The target was a bacterial MaoC family dehydratase, or possibly one domain of it. The site, bound in the model by an antibody Fv, lay mostly on strands, with adjoining loops and a little helix, and mixed charged with hydrophobic side chains.

Target sequence: MKSKKTFGVNLDKIQIGMQESYSCIITEEQVVKFAELSGDKNPIHLDEQYASKSRYKKRLAHGLFCASFFSAMFGTKLPGEGCVYANQKLYFKRPIYIGDMVEASIEVLKIDYAKKKVIFKTICRVKNKIAIDGEAEIFIP

Starting Fv: VH: QVQLVESGAEVKKPGSSVKVSCKASGGTFSQYVISWVRQAPGRGLEWMGRFIPNPGRANYAQNFPGRVTITADKSTSTVYMELRSLTSDDTAVYYCARQENANYAGVWGQGTMVTVSS VL: AIRMTQSPSTLSASVGDRVTITCRASQTVRGYLAWYQQKPGKAPKLLIYDAKKLHSGVPSRFSGSGSGTEFTLTISSLQPDDFATYYCQQIWSARNFTFGQGTRLEIK

Predicted complex (target, then binder):
């Protein structure tokens, strides 16, 4: 018998405690592009003078742009191709500024083999402090 | 059914090390996430760390800096916990426990008594 | 690491009593909490996982509740077999899957 492997990793190869990470420096170009794509053109992200008068004092990256790095890891690394991003809880703990080094990480917390679901811990850190906290639910068909 | 059988009791001198084994049977070893938990006499449970077979690495509790090493031998389905630089405060029962599909432990070894005395 | 504090440390009760043991976390663990029972000379036994879910084979008189930082284990009608020490464990942060200090349930 030949099974057709269309996409993605086998659920049986996923274990509690598996993790992946991704790091990048947040650039002005990235933030401008995300504002354009999403329509979120709030001047707190785009206008240095406006941001300098805010409680943040500098332009912020969009929280959802930084959280998008979890999607990249799910789709390309762990579990990889063919997985379905079913649910995400996010808690924005600290601002992320243009120029910050963001480390995004995902870690397997729980596996439901019967429902083919994996629960991930999802964290973004800046200077080793949690800026974004959360968890995601990934379905592996 | 998965069973965890630990090595026998040990008596050690301060400054030495101990290596406790945990042999798993009744399942697929590559699916075993084995954690280690100790309990001093009359005291509570203390999590020490775990071994994750794929990719084959360990996580350690922060309160044992540099003193604990957790390794495995896949061919014998055995996980080892080594604790170095022993003091009398390390006298305890050392349990191994299996995590299956979440971070809680549903299957436990019988415990290994380690006594550290001069 | 996340500290887990149980109360009371010791609880005296009679067969048939309703007993409640609490567990408080120093920071949120969401619903990632387990409860264990331990009798002298024996390994811990899992009772409840994910704060509220009863492990297979555990009598229905045991229940768990709570989320975030405050959790409760309840025994609705205490039986002789229930006199033991009870531990909570946070299963959220792998830096240290911390246990509470334990609650010893004694016969009155």
């Amino acid at each position: 018998m030949k099974s057709k492997k269309t996409f993605g990793v086998n659920l049986d190869k996923i274990q509690i405690g598996m993790q992946e990470s991704y790091s990048c420096i947040i650039t002005e170009e990235q933030v401008v592009k995300f504002a354009e794509l999403s329509g979120d053109k709030n001047p707190i992200h785009l206008d240095e003078q406006y941001a300098s008068k805010s409680r943040y004092k500098k332009r912020l990256a969009h929280g959802l742009f930084c959280a998008s790095f979890f999607s990249a890891m799910f789709g390309t690394k762990l579990p990889g191709e063919g997985c379905v991003y079913a649910n995400q809880k996010l808690y924005f703990k600290r601002p992320i500024y243009i120029g910050d080094m963001v480390e995004a990480s995902i870690e397997v917390l729980k596996i439901d083999y019967a429902k083919k679901k994996v629960i991930f811990k999802t964290i973004c850190r800046v200077k080793n402090k949690i800026a974004i906290d959360g968890e995601a639910e990934i379905f592996i068909p | 059914q998965v069973q965890l059988v630990e090595s026998g009791a040990e008596v050690k001198k301060p400054g030495s090390s101990v290596k406790v084994s945990c042999k798993a049977s009744g399942g697929t070893f590559s699916q075993y996430v084995i954690s280690w938990v100790r309990q001093a006499p009359g005291r509570g449970l203390e999590w020490m760390g775990r071994f994750i077979p794929n990719p084959g690495r360990a996580n350690y509790a922060q309160n044992f800096p540099g003193r604990v090493t957790i390794t495995a031998d896949k061919s014998t389905s055995t996980v080892y916990m080594e604790l170095r630089s022993l003091t009398s405060d390390d006298t305890a029962v050392y349990y191994c426990a299996r995590q299956e599909n979440a971070n809680y432990a549903g299957v436990w070894g019988q415990g290994t008594m380690v006594t550290v005395s001069s | 690491a996340i500290r887990m504090t149980q109360s009371p440390s010791t609880l005296s009760a009679s067969v048939g009593d309703r007993v409640t043991i609490t567990c408080r976390a120093s920071q949120t663990v969401r619903g990632y909490l387990a409860w264990y029972q331990q009798k002298p000379g024996k390994a811990p036994k899992l009772l409840i996982y994910d704060a509220k879910k009863l492990h297979s084979g555990v009598p229905s008189r045991f229940s768990g509740s709570g989320s975030g930082t405050e959790f409760t284990l309840t025994i609705s009608s205490l039986q002789p077999d229930d006199f033991a020490t009870y531990y909570c464990q946070q299963i959220w942060s792998a830096r240290n899957f911390t246990f509470g200090q334990g609650t010893r349930l004694e016969i009155k």

Nothing was measured: all structures and outcomes here are computed predictions. Heavy- and light-chain residues carry the prefixes H: and L:, and target residues carry none. Numbering is sequential along each chain and follows no antibody scheme. A script chose the replacements, building each mutant on the best design so far, the incumbent.

The first mutant was L:p.Tyr32Lys + L:p.Ala94Gly. In CDR-L1, L:Tyr32 lay against Leu109 and Glu135 and hydrogen-bonded to the latter, while L:Ala94 in CDR-L3 grazed Glu107. Following these replacements, the binder was predicted to bind far less tightly. No reliable pose emerged. Losing the ring may have mattered, but the two effects could not be separated.

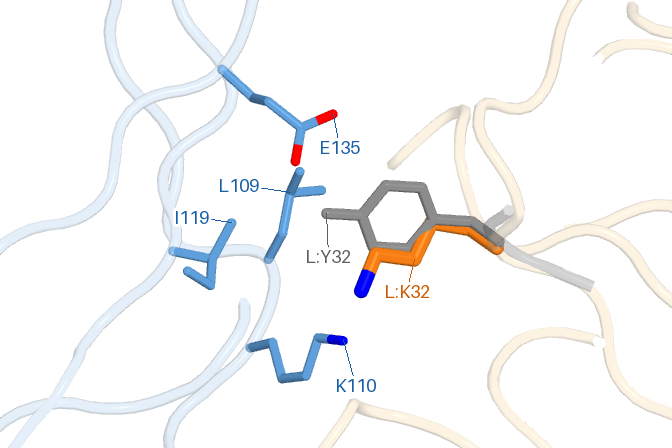
L:p.Tyr32Lys overlaid on the incumbent's pose near Leu109, Lys110, Ile119 and Glu135, with the old side chain gray, the new one orange and target residues blue. Dashes in these pictures mark polar contacts in a single prediction; some don't hold up in repeat predictions, and the text doesn't count them.

H:p.Asn101Ser changed a CDR-H3 asparagine that touched Ile111 and Tyr113 and hydrogen-bonded to the Ile111 backbone through both main chain and side chain. After this replacement, the modelled binder bound more weakly. Serine kept the packing and main-chain bond, and H:Asn103 gained contact with Ile16, so the missing side-chain bond was the likely cost.

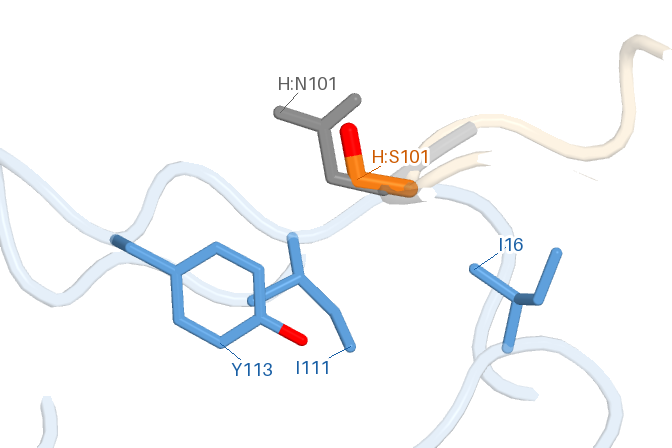
H:p.Asn101Ser with Ile16, Ile111 and Tyr113.

In H:p.Pro55Arg + H:p.Glu100Tyr, the CDR-H2 proline had no lasting target contact and the CDR-H3 glutamate only brushed Ile16. Per the model, the pair probably boosted affinity, and the mutant became the incumbent. H:Arg55 lay along Met18 and formed a salt bridge with Glu20, H:Tyr100 met Tyr113, and H:Asn54 added packing against Gln15. Either new side chain could have helped by extending the interface.

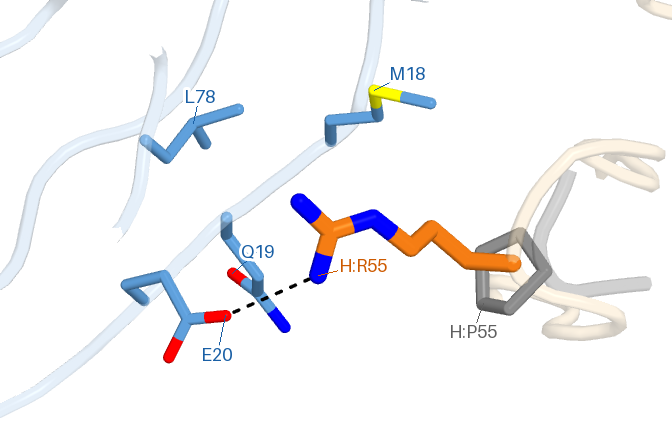
H:p.Pro55Arg with Met18, Gln19, Glu20 and Leu78.

H:p.Arg55Leu + L:p.Asp50Pro replaced that arginine, with its Met18 and Glu20 contacts, and a CDR-L2 aspartate salt-bridged to Lys110. The predicted effect on binding was about nil, and the incumbent stayed. Leucine scarcely reached Gly17, and proline scarcely reached Lys110. Lys110 also lost contact with L:Tyr32 and was no longer near the like-charged L:Lys53, so reduced repulsion may have offset the lost bridges.

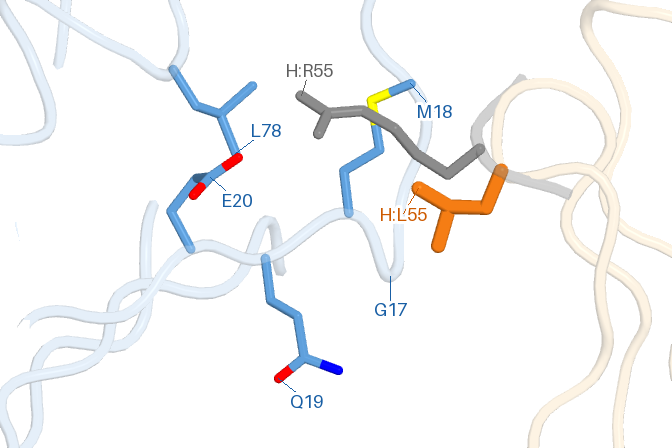
H:p.Arg55Leu with Gly17, Met18, Gln19, Glu20 and Leu78.

L:p.Asp50Val changed only the aspartate paired with Lys110. The computed outcome was a greatly destabilized complex, with no dependable pose. Since the proline mutant had tolerated losing this bridge, charge alone seemed an insufficient explanation; branched valine may have fitted badly.

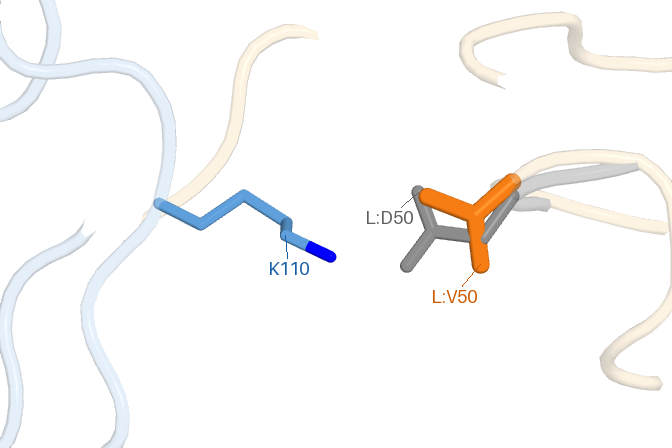
L:p.Asp50Val overlaid on the incumbent's pose beside Lys110.

Next examined was H:p.Ala102Pro, at a CDR-H3 alanine resting on Lys110. Predicted binding was greatly diminished. Proline still touched Lys110, but H:Asn101 lost its main-chain bond to Ile111 while gaining contact with Ile16 and Lys110, and H:Tyr100 left Tyr113. Proline's constrained backbone probably reshaped the loop.

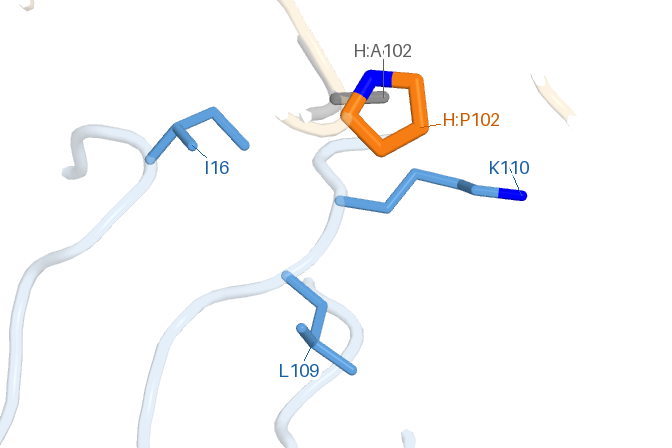
H:p.Ala102Pro with Ile16, Leu109 and Lys110.

H:p.Asn54Leu + H:p.Asn101Ser replaced two asparagines. In CDR-H2, H:Asn54 touched Gln15 and Met18, bonding to the Lys13 backbone and, through its own backbone, to Gln15. H:Asn101 touched Tyr113 and shared a main-chain bond with Ile111. Following the pair, the binder was expected to bind more tightly, and it became the incumbent. Leucine traded the Lys13 bond for packing there and kept the other contacts, and H:Arg55 gained a bond to the Gln19 backbone. Leucine plausibly suited Met18 and the aliphatic stem of Lys13, although it was never tested alone. Serine, previously unfavorable, preserved the existing contacts and perhaps cost less because this asparagine already lacked its side-chain bond.

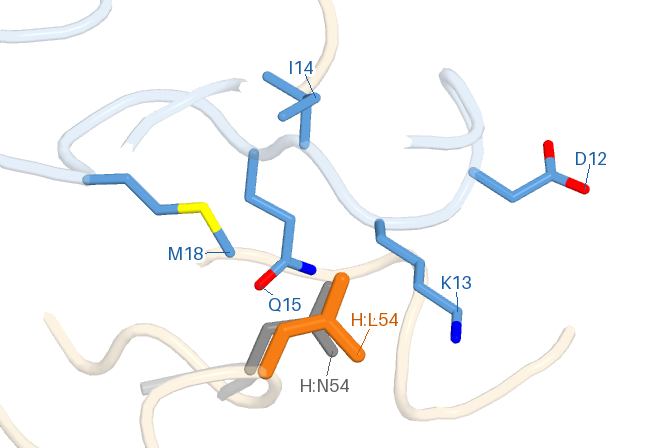
H:p.Asn54Leu with Asp12, Lys13, Ile14, Gln15 and Met18.

H:p.Ser101Gly + L:p.Tyr32Asn altered the serine at Ile111 and Tyr113 and the tyrosine over Leu109 and Glu135. With these replacements, the modelled binder bound more weakly. Glycine kept the Ile111 bond but lost Tyr113, and asparagine merely skimmed Leu109, Lys110 and Glu135. Reduced packing at either position could have been responsible.

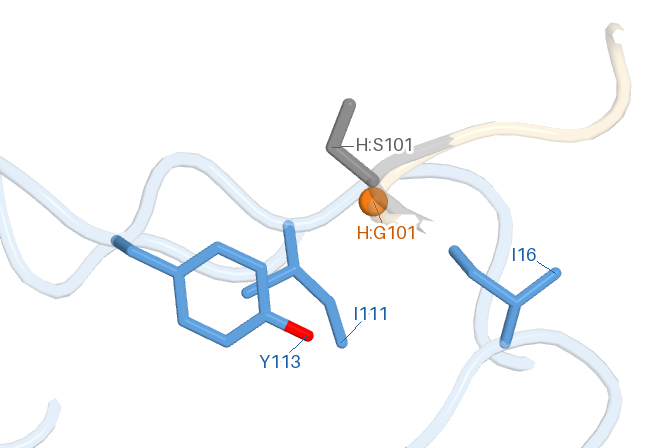
H:p.Ser101Gly with Ile16, Ile111 and Tyr113.

H:p.Asn103Asp changed a CDR-H3 residue in faint contact with Ile16 and Leu109. Per the model, it probably lowered affinity sharply. The contacts were unchanged and did not explain this, though placing a charge beside hydrophobic residues may have carried a desolvation cost.

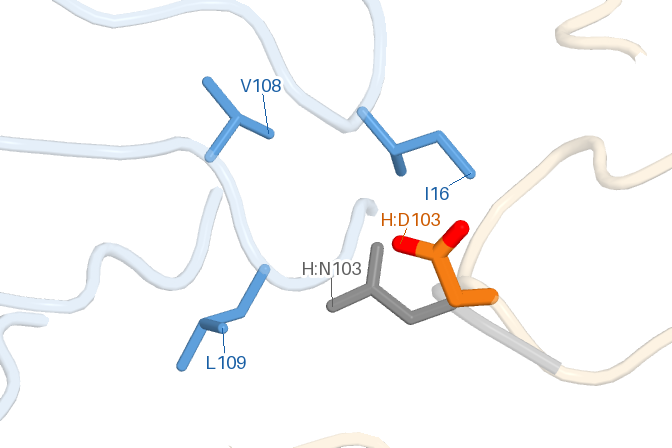
H:p.Asn103Asp with Ile16, Val108 and Leu109.

In H:p.Ala102Thr + L:p.Arg30His, the alanine had rested on Lys110, and the CDR-L1 arginine had touched Tyr91 and formed salt bridges with Asp133 and Glu135. The predicted effect on binding was negligible, and the pair was not kept. Threonine retained Lys110, while histidine retained Tyr91 and hydrogen-bonded to Asp133. H:Ser101 gained packing against Ile111, and H:Arg55 lost its Gln19 bond. Gains and losses apparently balanced.

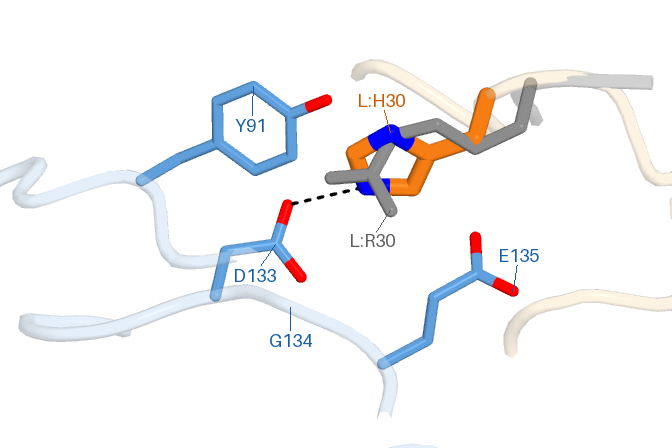
L:p.Arg30His with Tyr91, Asp133, Gly134 and Glu135.

L:p.Tyr32Asp replaced just the tyrosine that covered Leu109 and bonded to Glu135. The computed outcome was severe destabilization of the complex, and the binder could not be placed with confidence. As with lysine and asparagine, the absent ring was a likely cause, perhaps compounded here by repulsion from Glu135.

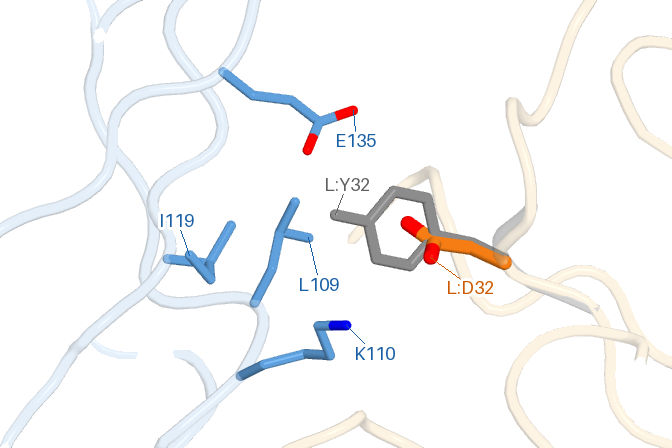
L:p.Tyr32Asp overlaid on the incumbent's pose near Leu109, Lys110, Ile119 and Glu135.

H:p.Ala102Thr + L:p.Ala94Ser was then examined, at alanines that respectively leaned on Lys110 and grazed Glu107. Predicted binding was essentially unaffected, and the incumbent remained. Serine hydrogen-bonded to Glu107, whereas threonine made only glancing contact with Ile16, Leu109 and Lys110. The two may have cancelled.

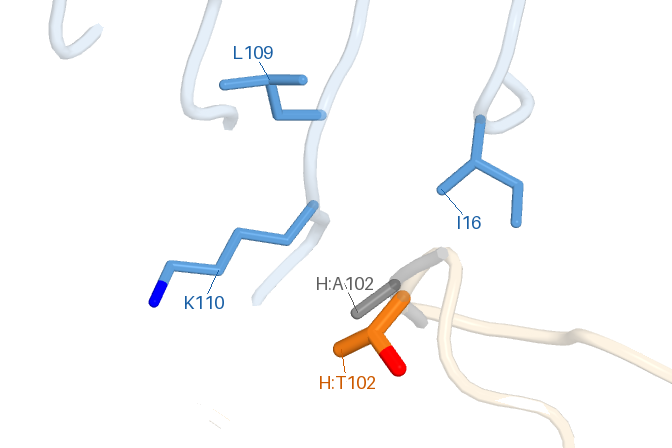
H:p.Ala102Thr with Ile16, Leu109 and Lys110.

H:p.Val33Pro changed a CDR-H1 valine that sat against Gln15. Following it, the binder was predicted to bind less tightly. Proline touched both Gln15 and Ile16, so the contacts offered no explanation; backbone strain was one possibility.

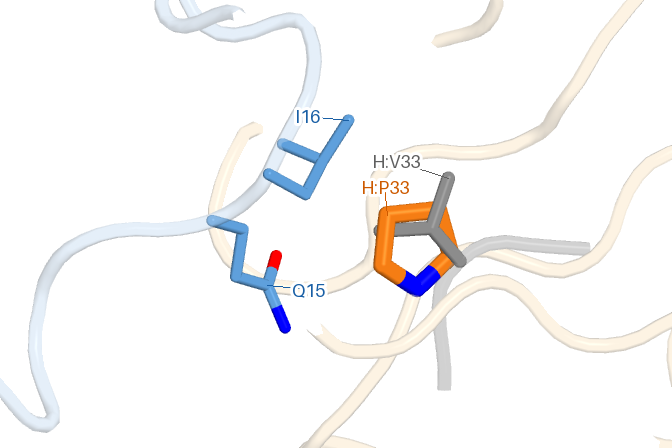
H:p.Val33Pro with Gln15 and Ile16.

H:p.Arg55Tyr + L:p.Phe97Trp replaced the arginine engaging Met18, Gln19 and Glu20 and a CDR-L3 phenylalanine without consistent target contact. Afterwards, the modelled binder bound more weakly. Tyrosine kept the Met18 and Gln19 contacts but lost the Glu20 bridge. Tryptophan made no stable contact, though L:Ala94 gained packing and a backbone bond with Glu107. The lost bridge may have contributed, but the earlier leucine mutant had managed without it, so tryptophan's bulk was also suspect.

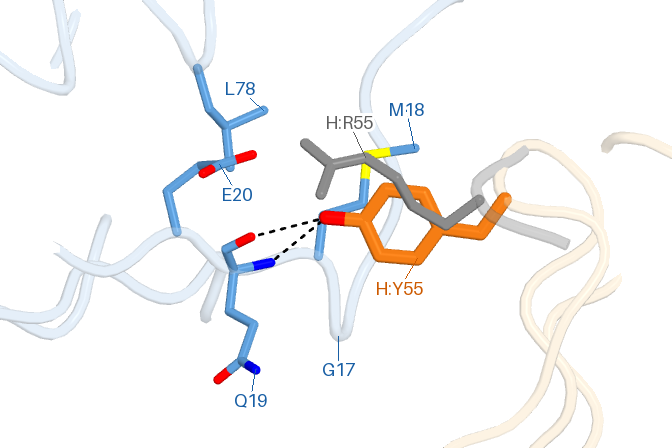
H:p.Arg55Tyr with Gly17, Met18, Gln19, Glu20 and Leu78.

H:p.Tyr100Pro exchanged the CDR-H3 ring lying against Tyr113. Per the model, it probably lowered affinity by a wide margin. Proline held no persistent target contact, and likely both removed aromatic packing and distorted the loop.

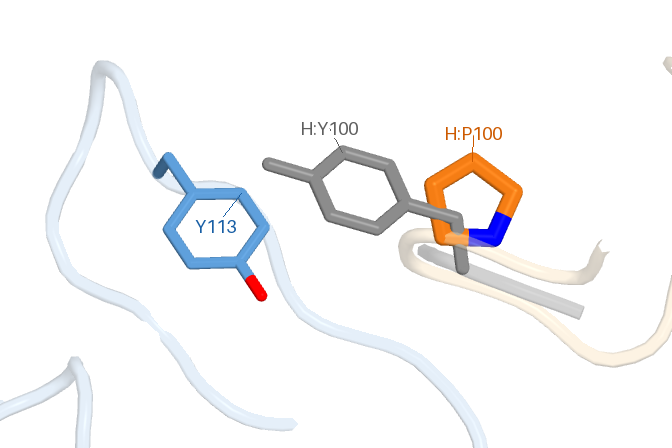
H:p.Tyr100Pro with Tyr113.

L:p.Arg95Ser + L:p.Asn96Gln changed a CDR-L3 arginine near the like-charged Arg125 and its neighbor, which had no regular target contact. No appreciable effect on binding was predicted, and neither replacement was kept. Neither new residue engaged the target, suggesting that relieving this repulsion was worth little.

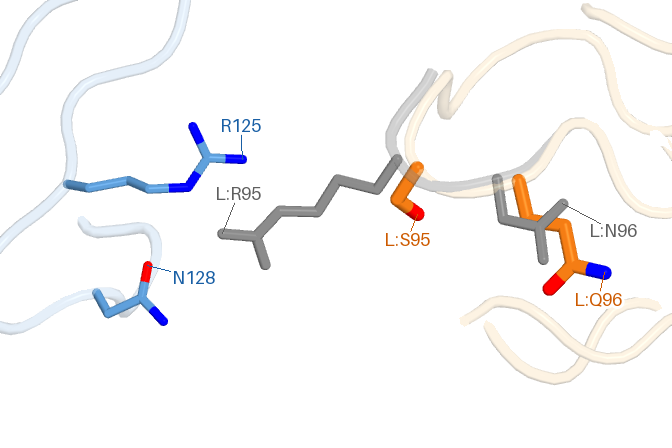
L:p.Arg95Ser + L:p.Asn96Gln with Arg125 and Asn128.

L:p.Ala94Ser changed only the alanine that grazed Glu107. The computed outcome was a more stable complex, and the mutant became the incumbent. The new hydroxyl hydrogen-bonded to Glu107, the likely source of the gain. This suggested that H:p.Ala102Thr had masked the benefit earlier.

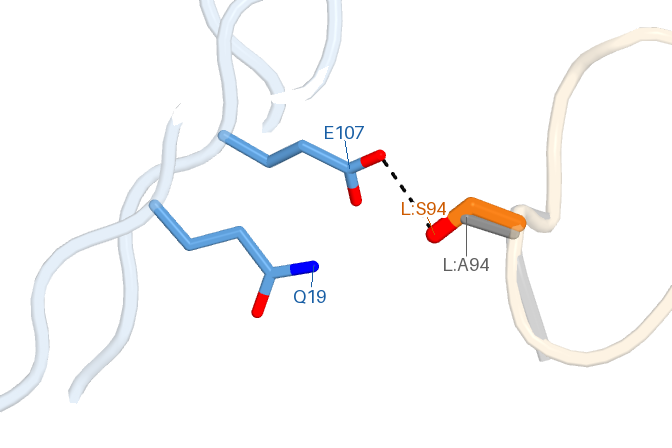
L:p.Ala94Ser with Gln19 and Glu107.

The best design overall carried H:p.Asn54Leu + H:p.Pro55Arg + H:p.Glu100Tyr + H:p.Asn101Ser + L:p.Ala94Ser. It was predicted to bind far better than the starting Fv, with a confidently modelled interface.

Final Fv: VH: QVQLVESGAEVKKPGSSVKVSCKASGGTFSQYVISWVRQAPGRGLEWMGRFIPLRGRANYAQNFPGRVTITADKSTSTVYMELRSLTSDDTAVYYCARQYSANYAGVWGQGTMVTVSS VL: AIRMTQSPSTLSASVGDRVTITCRASQTVRGYLAWYQQKPGKAPKLLIYDAKKLHSGVPSRFSGSGSGTEFTLTISSLQPDDFATYYCQQIWSSRNFTFGQGTRLEIK

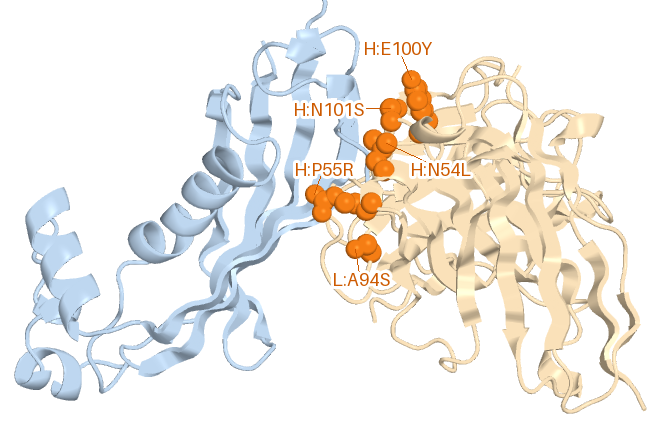
The whole final complex, with the target pale blue, the binder pale orange and side chains that differ from the start as orange spheres.

On the heavy chain, the predictions favored a hydrophobic H:Leu54 against Lys13, Gln15 and Met18, a long basic H:Arg55 reaching Glu20, and an aromatic H:Tyr100 on Tyr113, although each arrived as part of a pair. They also favored a CDR-H3 that kept the main-chain bond from H:101 to Ile111, with a small residue at H:102 and a neutral one at H:103.

On the light chain, they favored tyrosine at L:32 across Leu109 and Glu135, a small hydroxyl side chain at L:94 for Glu107, and aspartate over valine at L:50. The salt bridge from H:Arg50 to Glu107 and the packing of L:Trp92 against Leu109 and Lys121 were present at both start and end but went untested, while L:30, L:95 and L:96 appeared tolerant. The predictions argued against proline at H:33, H:100 or H:102, aspartate at H:103, and exchanging the L:32 ring for a charged or small polar side chain.